# Shaping a nanobody against Staphylococcus aureus SCIN-D

A phenylalanine on one of the helices of SCIN-D, a Staphylococcus aureus protein, is the landmark of this site. The binder was a 113-residue nanobody (VHH), altered one swap at a time. All structures and outcomes here are model predictions, not experimental measurements.

Target sequence: GSTGSSKSETTSHTYQHQALVDQLHELIANTDLNKLSYLNLDAFQKRDILAAHYIAKSAIRTKNLDQMTKAKQRLESIYNSISNPLHSQNN

Starting nanobody: DVQLQASGGGSVQAGGSLRLSCVASQNISRFLSMGWYRQVPGSQRERVALISAERTDYAGSVEGRFTISRDNAKNSIYLQMNNLKPEDSAVYYCRAIGARAYWGQGTQVTVSS

Predicted structure:
């Protein structure tokens, strides 16, 4: 049987996909509600964060690169909003 | 540190309107959320209206009468208060959630019957 698949293109796509998956898992972990208890968040903020987690997990499951990119941007925005403001000045 | 400057309070008769403004010292798109709270002497501060990039939420007592909005270009949120009632009289505070919770100075709203 022929094995004439384009491994270069497949490997590049797989690499980009896995890099986004790894980044999303890290962002989800860094915005875990247990880690954010010091902010005394109420249901309003918690709902926004949990929705962002859900969207990110859904994008990973469906392998949707556009949605994974949007989810990453949203989670980065959440993370930056709760972290040191001086780091935000360098964007 | 983050500074929030609230303004727009005043005295009005019942049925009147006021518009509160809160200007932040940093880009408000960087906050997780912002909102308005109010306090009558001897009571705890109570939530009035909240806003984030995604949604708004209102206390039941003000829903339909108050509208929260934001303008990222002016680093401001607003509270349009219509059909004001004497029970709306309070000191109104702006709040932002970011690296910590930040509070602005209050602005007095007084509604006479």
């Amino acid at each position: 049987g022929s094995t004439g698949s384009s491994k270069s293109e497949t490997t590049s796509h797989t690499y980009q996909h896995q890099a986004l998956v790894d980044q999303l898992h890290e962002l989800i972990a860094n915005t875990d509600l247990n880690k954010l208890s010091y902010l005394n968040l109420d249901a309003f903020q918690k709902r926004d964060i949990l929705a962002a987690h859900y969207i990110a997990k859904s994008a990973i499951r469906t392998k949707n690169l556009d949605q994974m990119t949007k989810a990453k941007q949203r989670l980065e925005s959440i993370y930056n909003s709760i972290s040191n403001p001086l780091h935000s000045q360098n964007n | 540190d983050v500074q929030l400057q609230a303004s727009g309070g005043g005295s009005v008769q019942a049925g009147g309107s006021l518009r509160l403004s809160c200007v932040a010292s940093q880009n408000i798109s960087r906050f997780l959320s912002m909102g308005w709270y109010r306090q009558v002497p001897g009571s705890q501060r109570e939530r009035v209206a909240l806003i984030s990039a995604e949604r708004t939420d209102y206390a039941g007592s003000v829903e339909g009468r108050f509208t929260i909005s934001r303008d990222n270009a002016k680093n401001s949120i607003y509270l349009q208060m219509n059909n004001l009632k004497p029970e709306d009289s309070a000191v109104y505070y702006c709040r932002a959630i970011g690296a910590r919770a930040y509070w602005g100075q209050g602005t007095q709203v007084t509604v006479s019957s």

Numbering runs sequentially along each chain rather than following an antibody scheme. That phenylalanine, target F44, initially touched binder S33 in CDR1 and L50, S52, R55 and D57 in CDR2. Each step was compared with the template, meaning the best design up to that point.

## 1. R55->Y

Introducing R55->Y in CDR2 was predicted to lower binding sharply. The arginine had packed against target F44 and R47, hydrogen-bonded to the F44 backbone and formed a salt bridge with D48. The variant could not be placed reliably. Tyrosine removes the like-charge pairing with target R47, but losing the salt bridge probably mattered more.

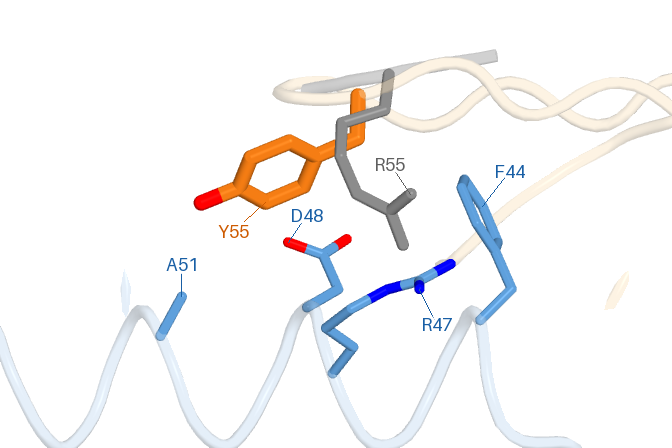
R55->Y near target F44, R47 and D48, with the old side chain gray, the new one orange and target residues blue. In every panel, a dashed line is a polar contact in that particular model; the text follows the consensus of the predictions, so the two can differ.

## 2. S33->I

Carrying S33->I in CDR1, the binder formed a much weaker predicted interaction than the template. Serine had rested against target F44 and hydrogen-bonded to Q45. Isoleucine is bulkier and has no hydroxyl, which may explain why no dependable binding mode emerged.

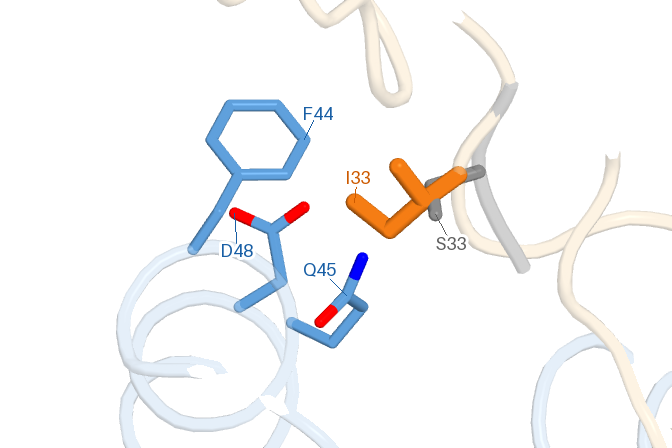
S33->I, overlaid on the earlier pose, with target F44, Q45 and D48.

## 3. S52->R

Here's what S52->R in CDR2 did: it cut predicted affinity steeply. Serine had touched target F44 and hydrogen-bonded to D48, whereas the variant's placement was uncertain. Arginine can pair with aspartate, but it was probably too long for this spot.

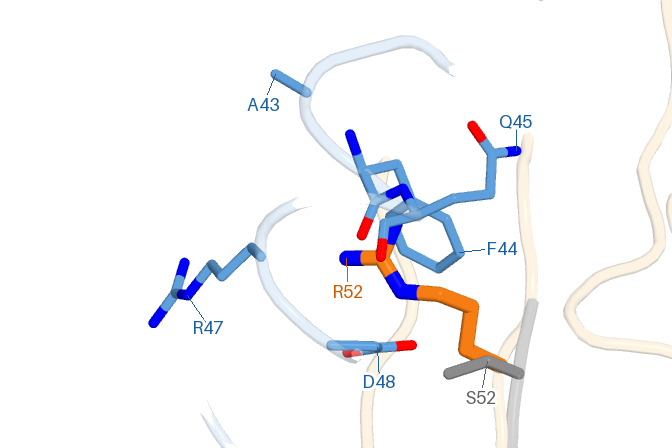
S52->R, overlaid on the earlier pose, near target F44, R47 and D48.

## 4. Q26->Y

Our calculations indicated that Q26->Y in CDR1 was roughly neutral toward complex formation. Glutamine had only grazed target P85, while tyrosine packed against L86. That peripheral contact apparently added little, and the template kept Q26.

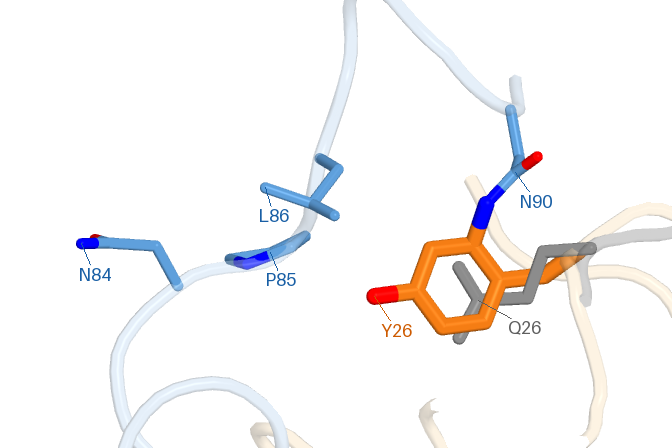
Q26->Y beside target N84, P85, L86 and N90.

## 5. Y102->A

Introducing Y102->A in CDR3 lowered predicted binding drastically. Tyrosine had merely brushed target P85, yet without it the complex could not be modelled convincingly. So faint a contact does not explain the loss; the ring may have supported the loop's shape.

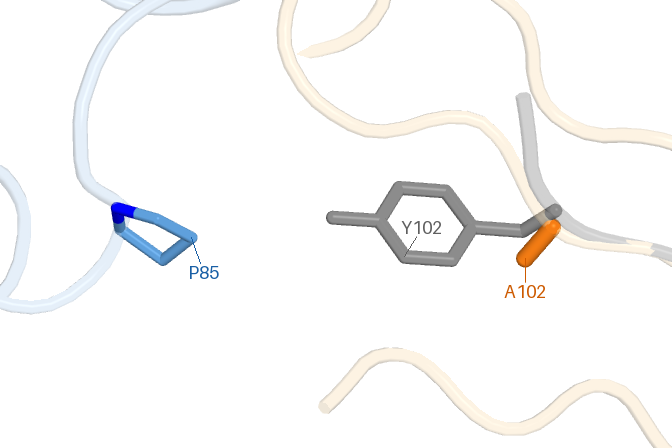
Y102->A, overlaid on the earlier pose, with target P85.

## 6. G98->F

With G98->F in CDR3, the modelled interaction was far weaker than the template's. Glycine had lightly touched target L39, S81 and I82, and the variant found no reliable pose. The ring may have lacked room, or the loop may need backbone angles that glycine adopts most easily.

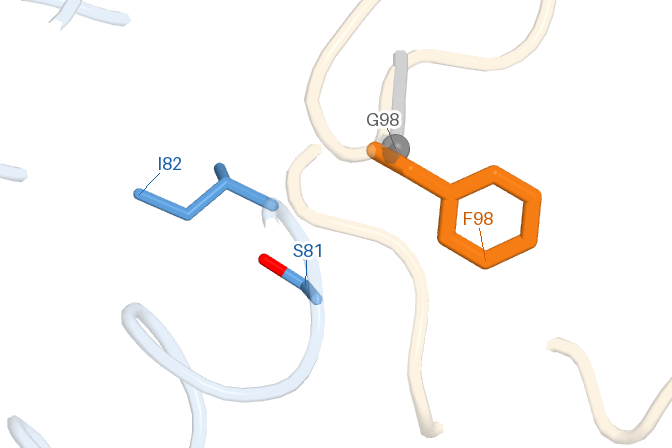
G98->F, overlaid on the earlier pose, with target S81 and I82.

## 7. L50->A

The effect of L50->A in CDR2 was to raise predicted affinity. Both leucine and alanine packed against target F44, so the contacts alone do not account for the gain. A methyl group may have let the ring settle more comfortably while keeping its surroundings nonpolar. A50 entered the template.

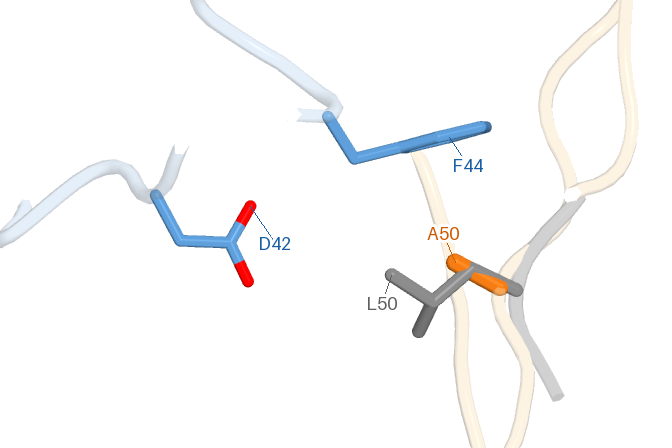
L50->A beside target D42 and F44.

## 8. R100->Y

The calculations indicated that R100->Y in CDR3 disfavored complex formation. Both side chains made only glancing contact with target L39, leaving the decline unexplained, although the lost positive charge could have contributed. The template kept R100.

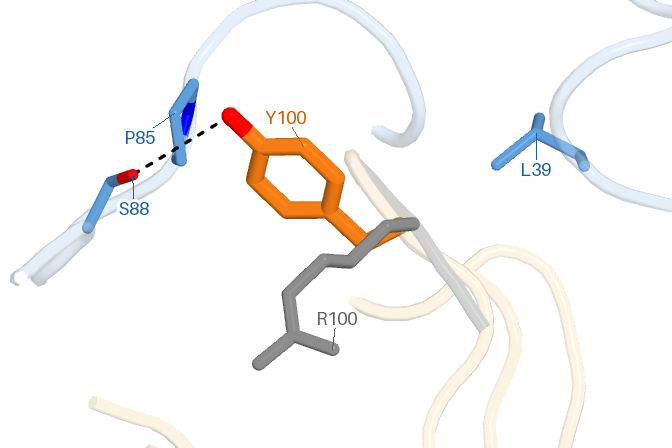
R100->Y with target L39, P85 and S88.

## 9. I51->T

Introducing I51->T in CDR2 was predicted to raise binding. Neither residue did more than skim target F44, and the differences appeared elsewhere. Binder R95 gained a salt bridge with target D42, the binder's framework R47 packed against D42, and binder R30 gained a backbone hydrogen bond with target S81. Binder R55 stopped packing against target R47.

The smaller, more polar threonine probably acted indirectly, adjusting how the nanobody sat. T51 joined A50 in the template.

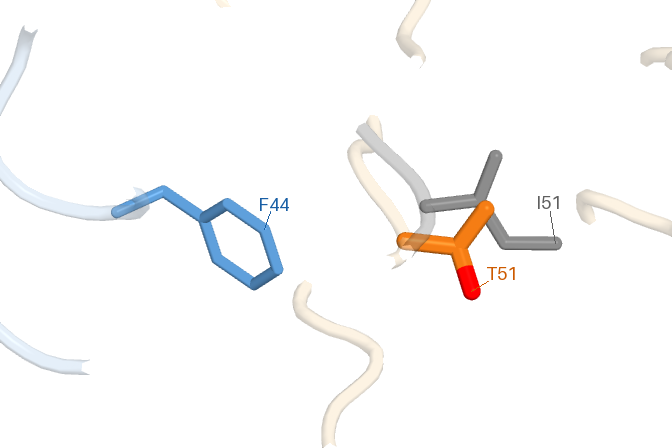
I51->T near target F44.

## 10. T56->S

Carrying T56->S in CDR2, the binder had a weaker computed interaction than the template. Serine, like threonine, hardly reached target F44. Binder R55 picked up a hydrogen bond to the F44 backbone, but the salt bridge from binder R95 to target D42 disappeared, seemingly a poor trade. T56 stayed.

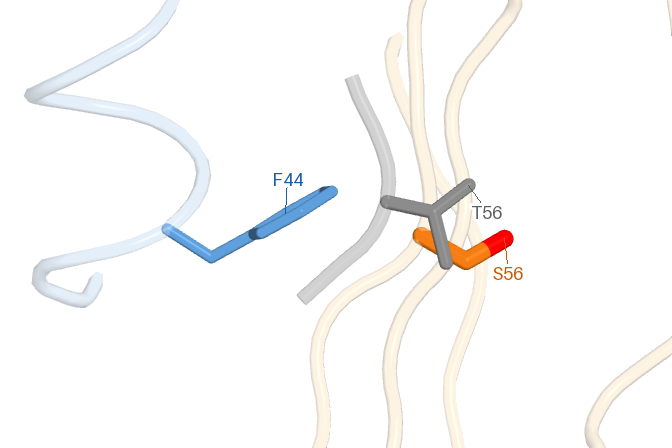
T56->S near target F44.

## 11. A99->S

Here's what A99->S in CDR3 did: it left predicted affinity about unchanged. The hydrogen bond with target S81 survived, as one might expect of a bond between two backbones. Serine also packed against target N84, to no evident benefit, so A99 remained.

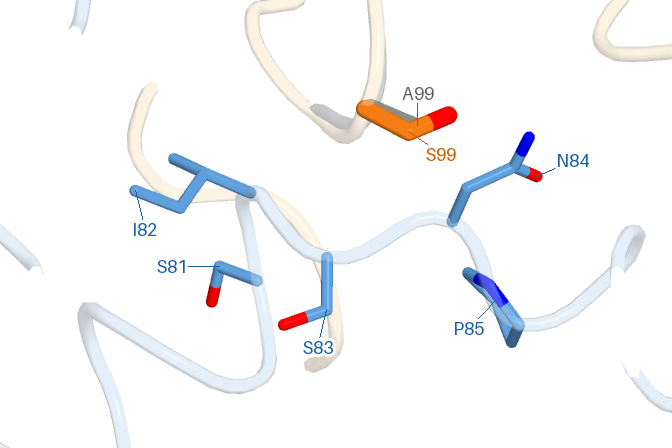
A99->S alongside target S81 through P85.

## 12. T56->W

Our calculations indicated that T56->W disfavored complex formation. Despite its size, tryptophan only grazed target F44, as threonine had. Binder S33 shifted its packing from target F44 to Q45, binder L32 lost its packing on Q45, and the R95 salt bridge with target D42 broke.

Both a smaller and a larger residue at position 56 had now cost that bridge, suggesting that threonine helped maintain the binder's orientation. It was retained.

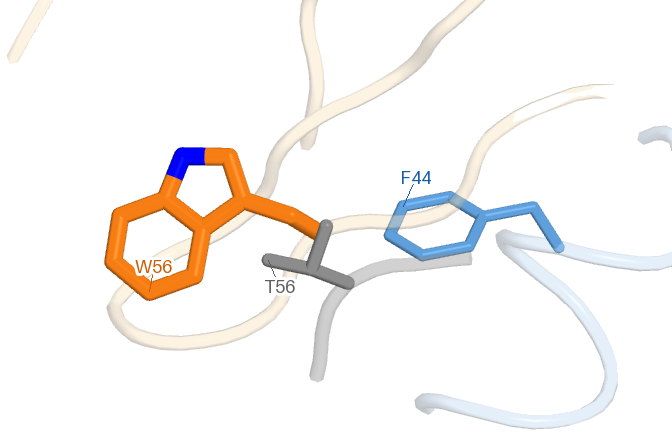
T56->W near target F44.

## 13. E54->W

Introducing E54->W in CDR2 raised predicted binding. Glutamate had formed a salt bridge with target R74 in the starting design, but in the current template it only packed there. Tryptophan packed against target D48, R74 and I78. Binder R55 also regained its packing on target R47 and its hydrogen bond to the F44 backbone, while binder I97 lost its packing on target L39.

The broad indole probably suited this patch because it could cover both isoleucine and the arginine's long side chain. W54 was carried forward with A50 and T51.

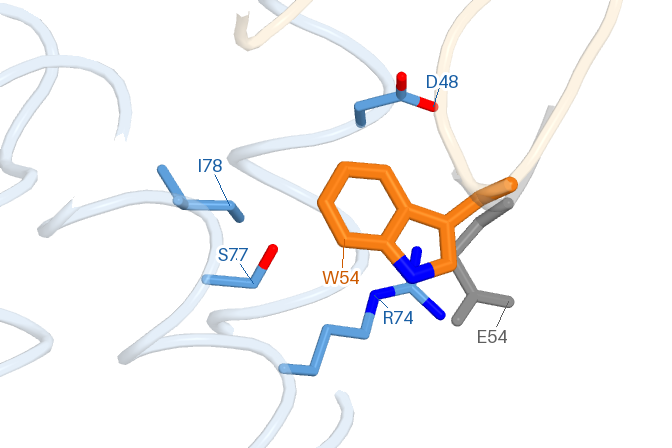
E54->W with target D48, R74, S77 and I78.

## 14. A50->S

With A50->S, the predicted interaction was much weaker than the template's. Alanine had packed against target F44, while the serine variant gave no trustworthy complex. The size difference is small, so the likelier problem was a polar hydroxyl beside the nonpolar ring.

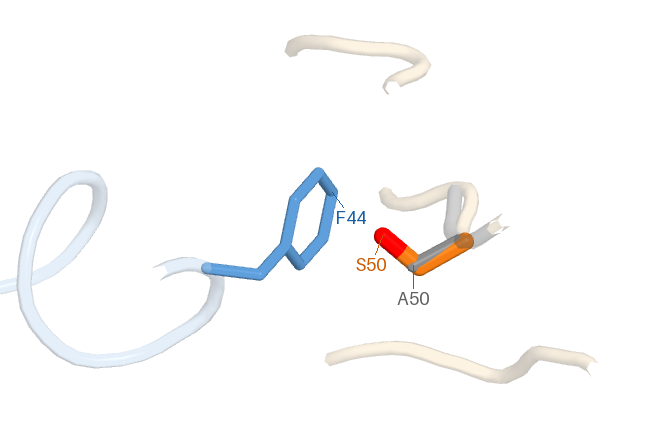
A50->S, overlaid on the earlier pose, with target F44.

## 15. A50->G

What A50->G did was lower predicted affinity severely. Alanine's packing on target F44 dwindled to a faint touch with glycine. Binder S52 also lost its packing on F44, and binder R55 its packing on target R47, though binder I97 regained target L39.

Taken together, the position 50 variants suggested a snug nonpolar space: leucine was a little large, serine too polar and glycine too small. A50 stayed.

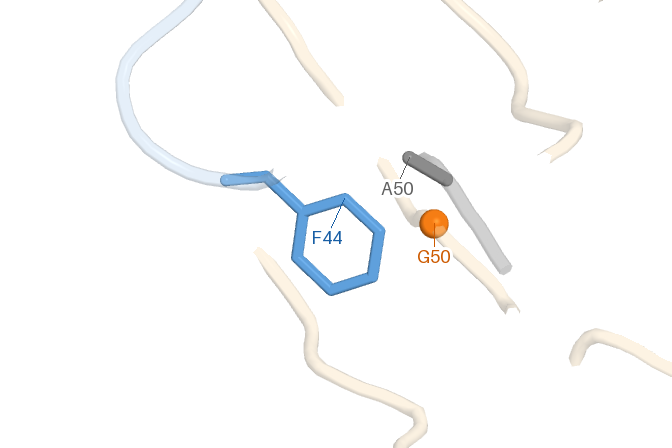
A50->G beside target F44.

## 16. S33->K

The calculations indicated that S33->K strongly disfavored complex formation. Serine had packed against target F44 and hydrogen-bonded to Q45, and with lysine the binder could not be positioned with any certainty. Since nonpolar isoleucine had fared similarly, size seemed the shared problem.

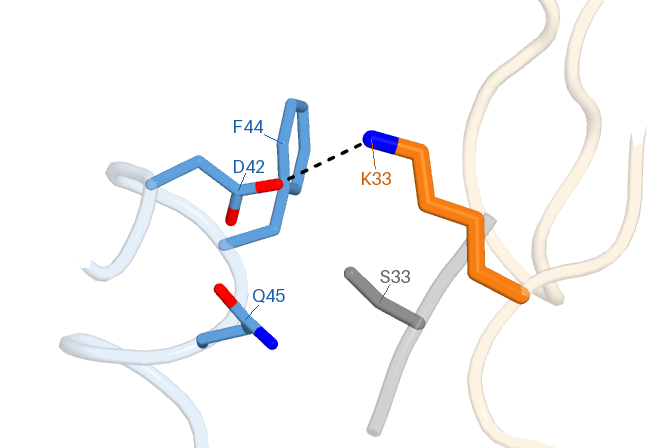
S33->K, overlaid on the earlier pose, with target D42, F44 and Q45.

## The resulting design

The best design came from step 13 and carried L50->A, I51->T and E54->W, all in CDR2. It was predicted to bind far better than the starting nanobody, with a confidently modelled interface.

Final nanobody: DVQLQASGGGSVQAGGSLRLSCVASQNISRFLSMGWYRQVPGSQRERVAATSAWRTDYAGSVEGRFTISRDNAKNSIYLQMNNLKPEDSAVYYCRAIGARAYWGQGTQVTVSS

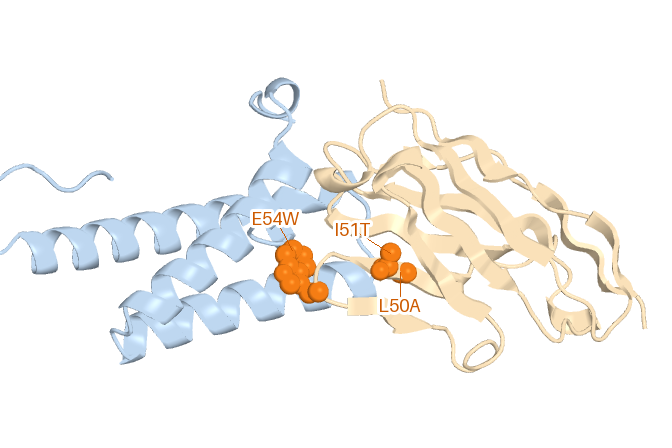
The whole final complex, with the target pale blue, the binder pale orange and side chains that differ from the start as orange spheres.

## What SCIN-D wants from a binder

The predictions favored a close fit around target F44, built from binder S33, R47, A50, S52, R55 and D57. Position 50 did best with a small nonpolar side chain. Positions 33 and 52 did best with serine, which touched the ring while hydrogen-bonding to target Q45 and D48, respectively.

Arginines suited the neighboring acids: binder R55 paired with target D48, and binder R47 and R95 with target D42, which also accepted a hydrogen bond from framework Y37. Threonines at 51 and 56 appeared to support that arrangement indirectly.

Bulk was favored at position 54, where tryptophan covered target D48, R74 and I78. Binder L32 and I97 added packing around target L41, Q45, I78 and I82, while binder R30 and A99 made backbone hydrogen bonds with target S81.

The models argued against large side chains at 33, 52 and 98, serine or glycine at 50, tyrosine at 55 or 100, serine or tryptophan at 56, and alanine at 102. Extra peripheral contacts from 26 and 99 brought no clear predicted gain.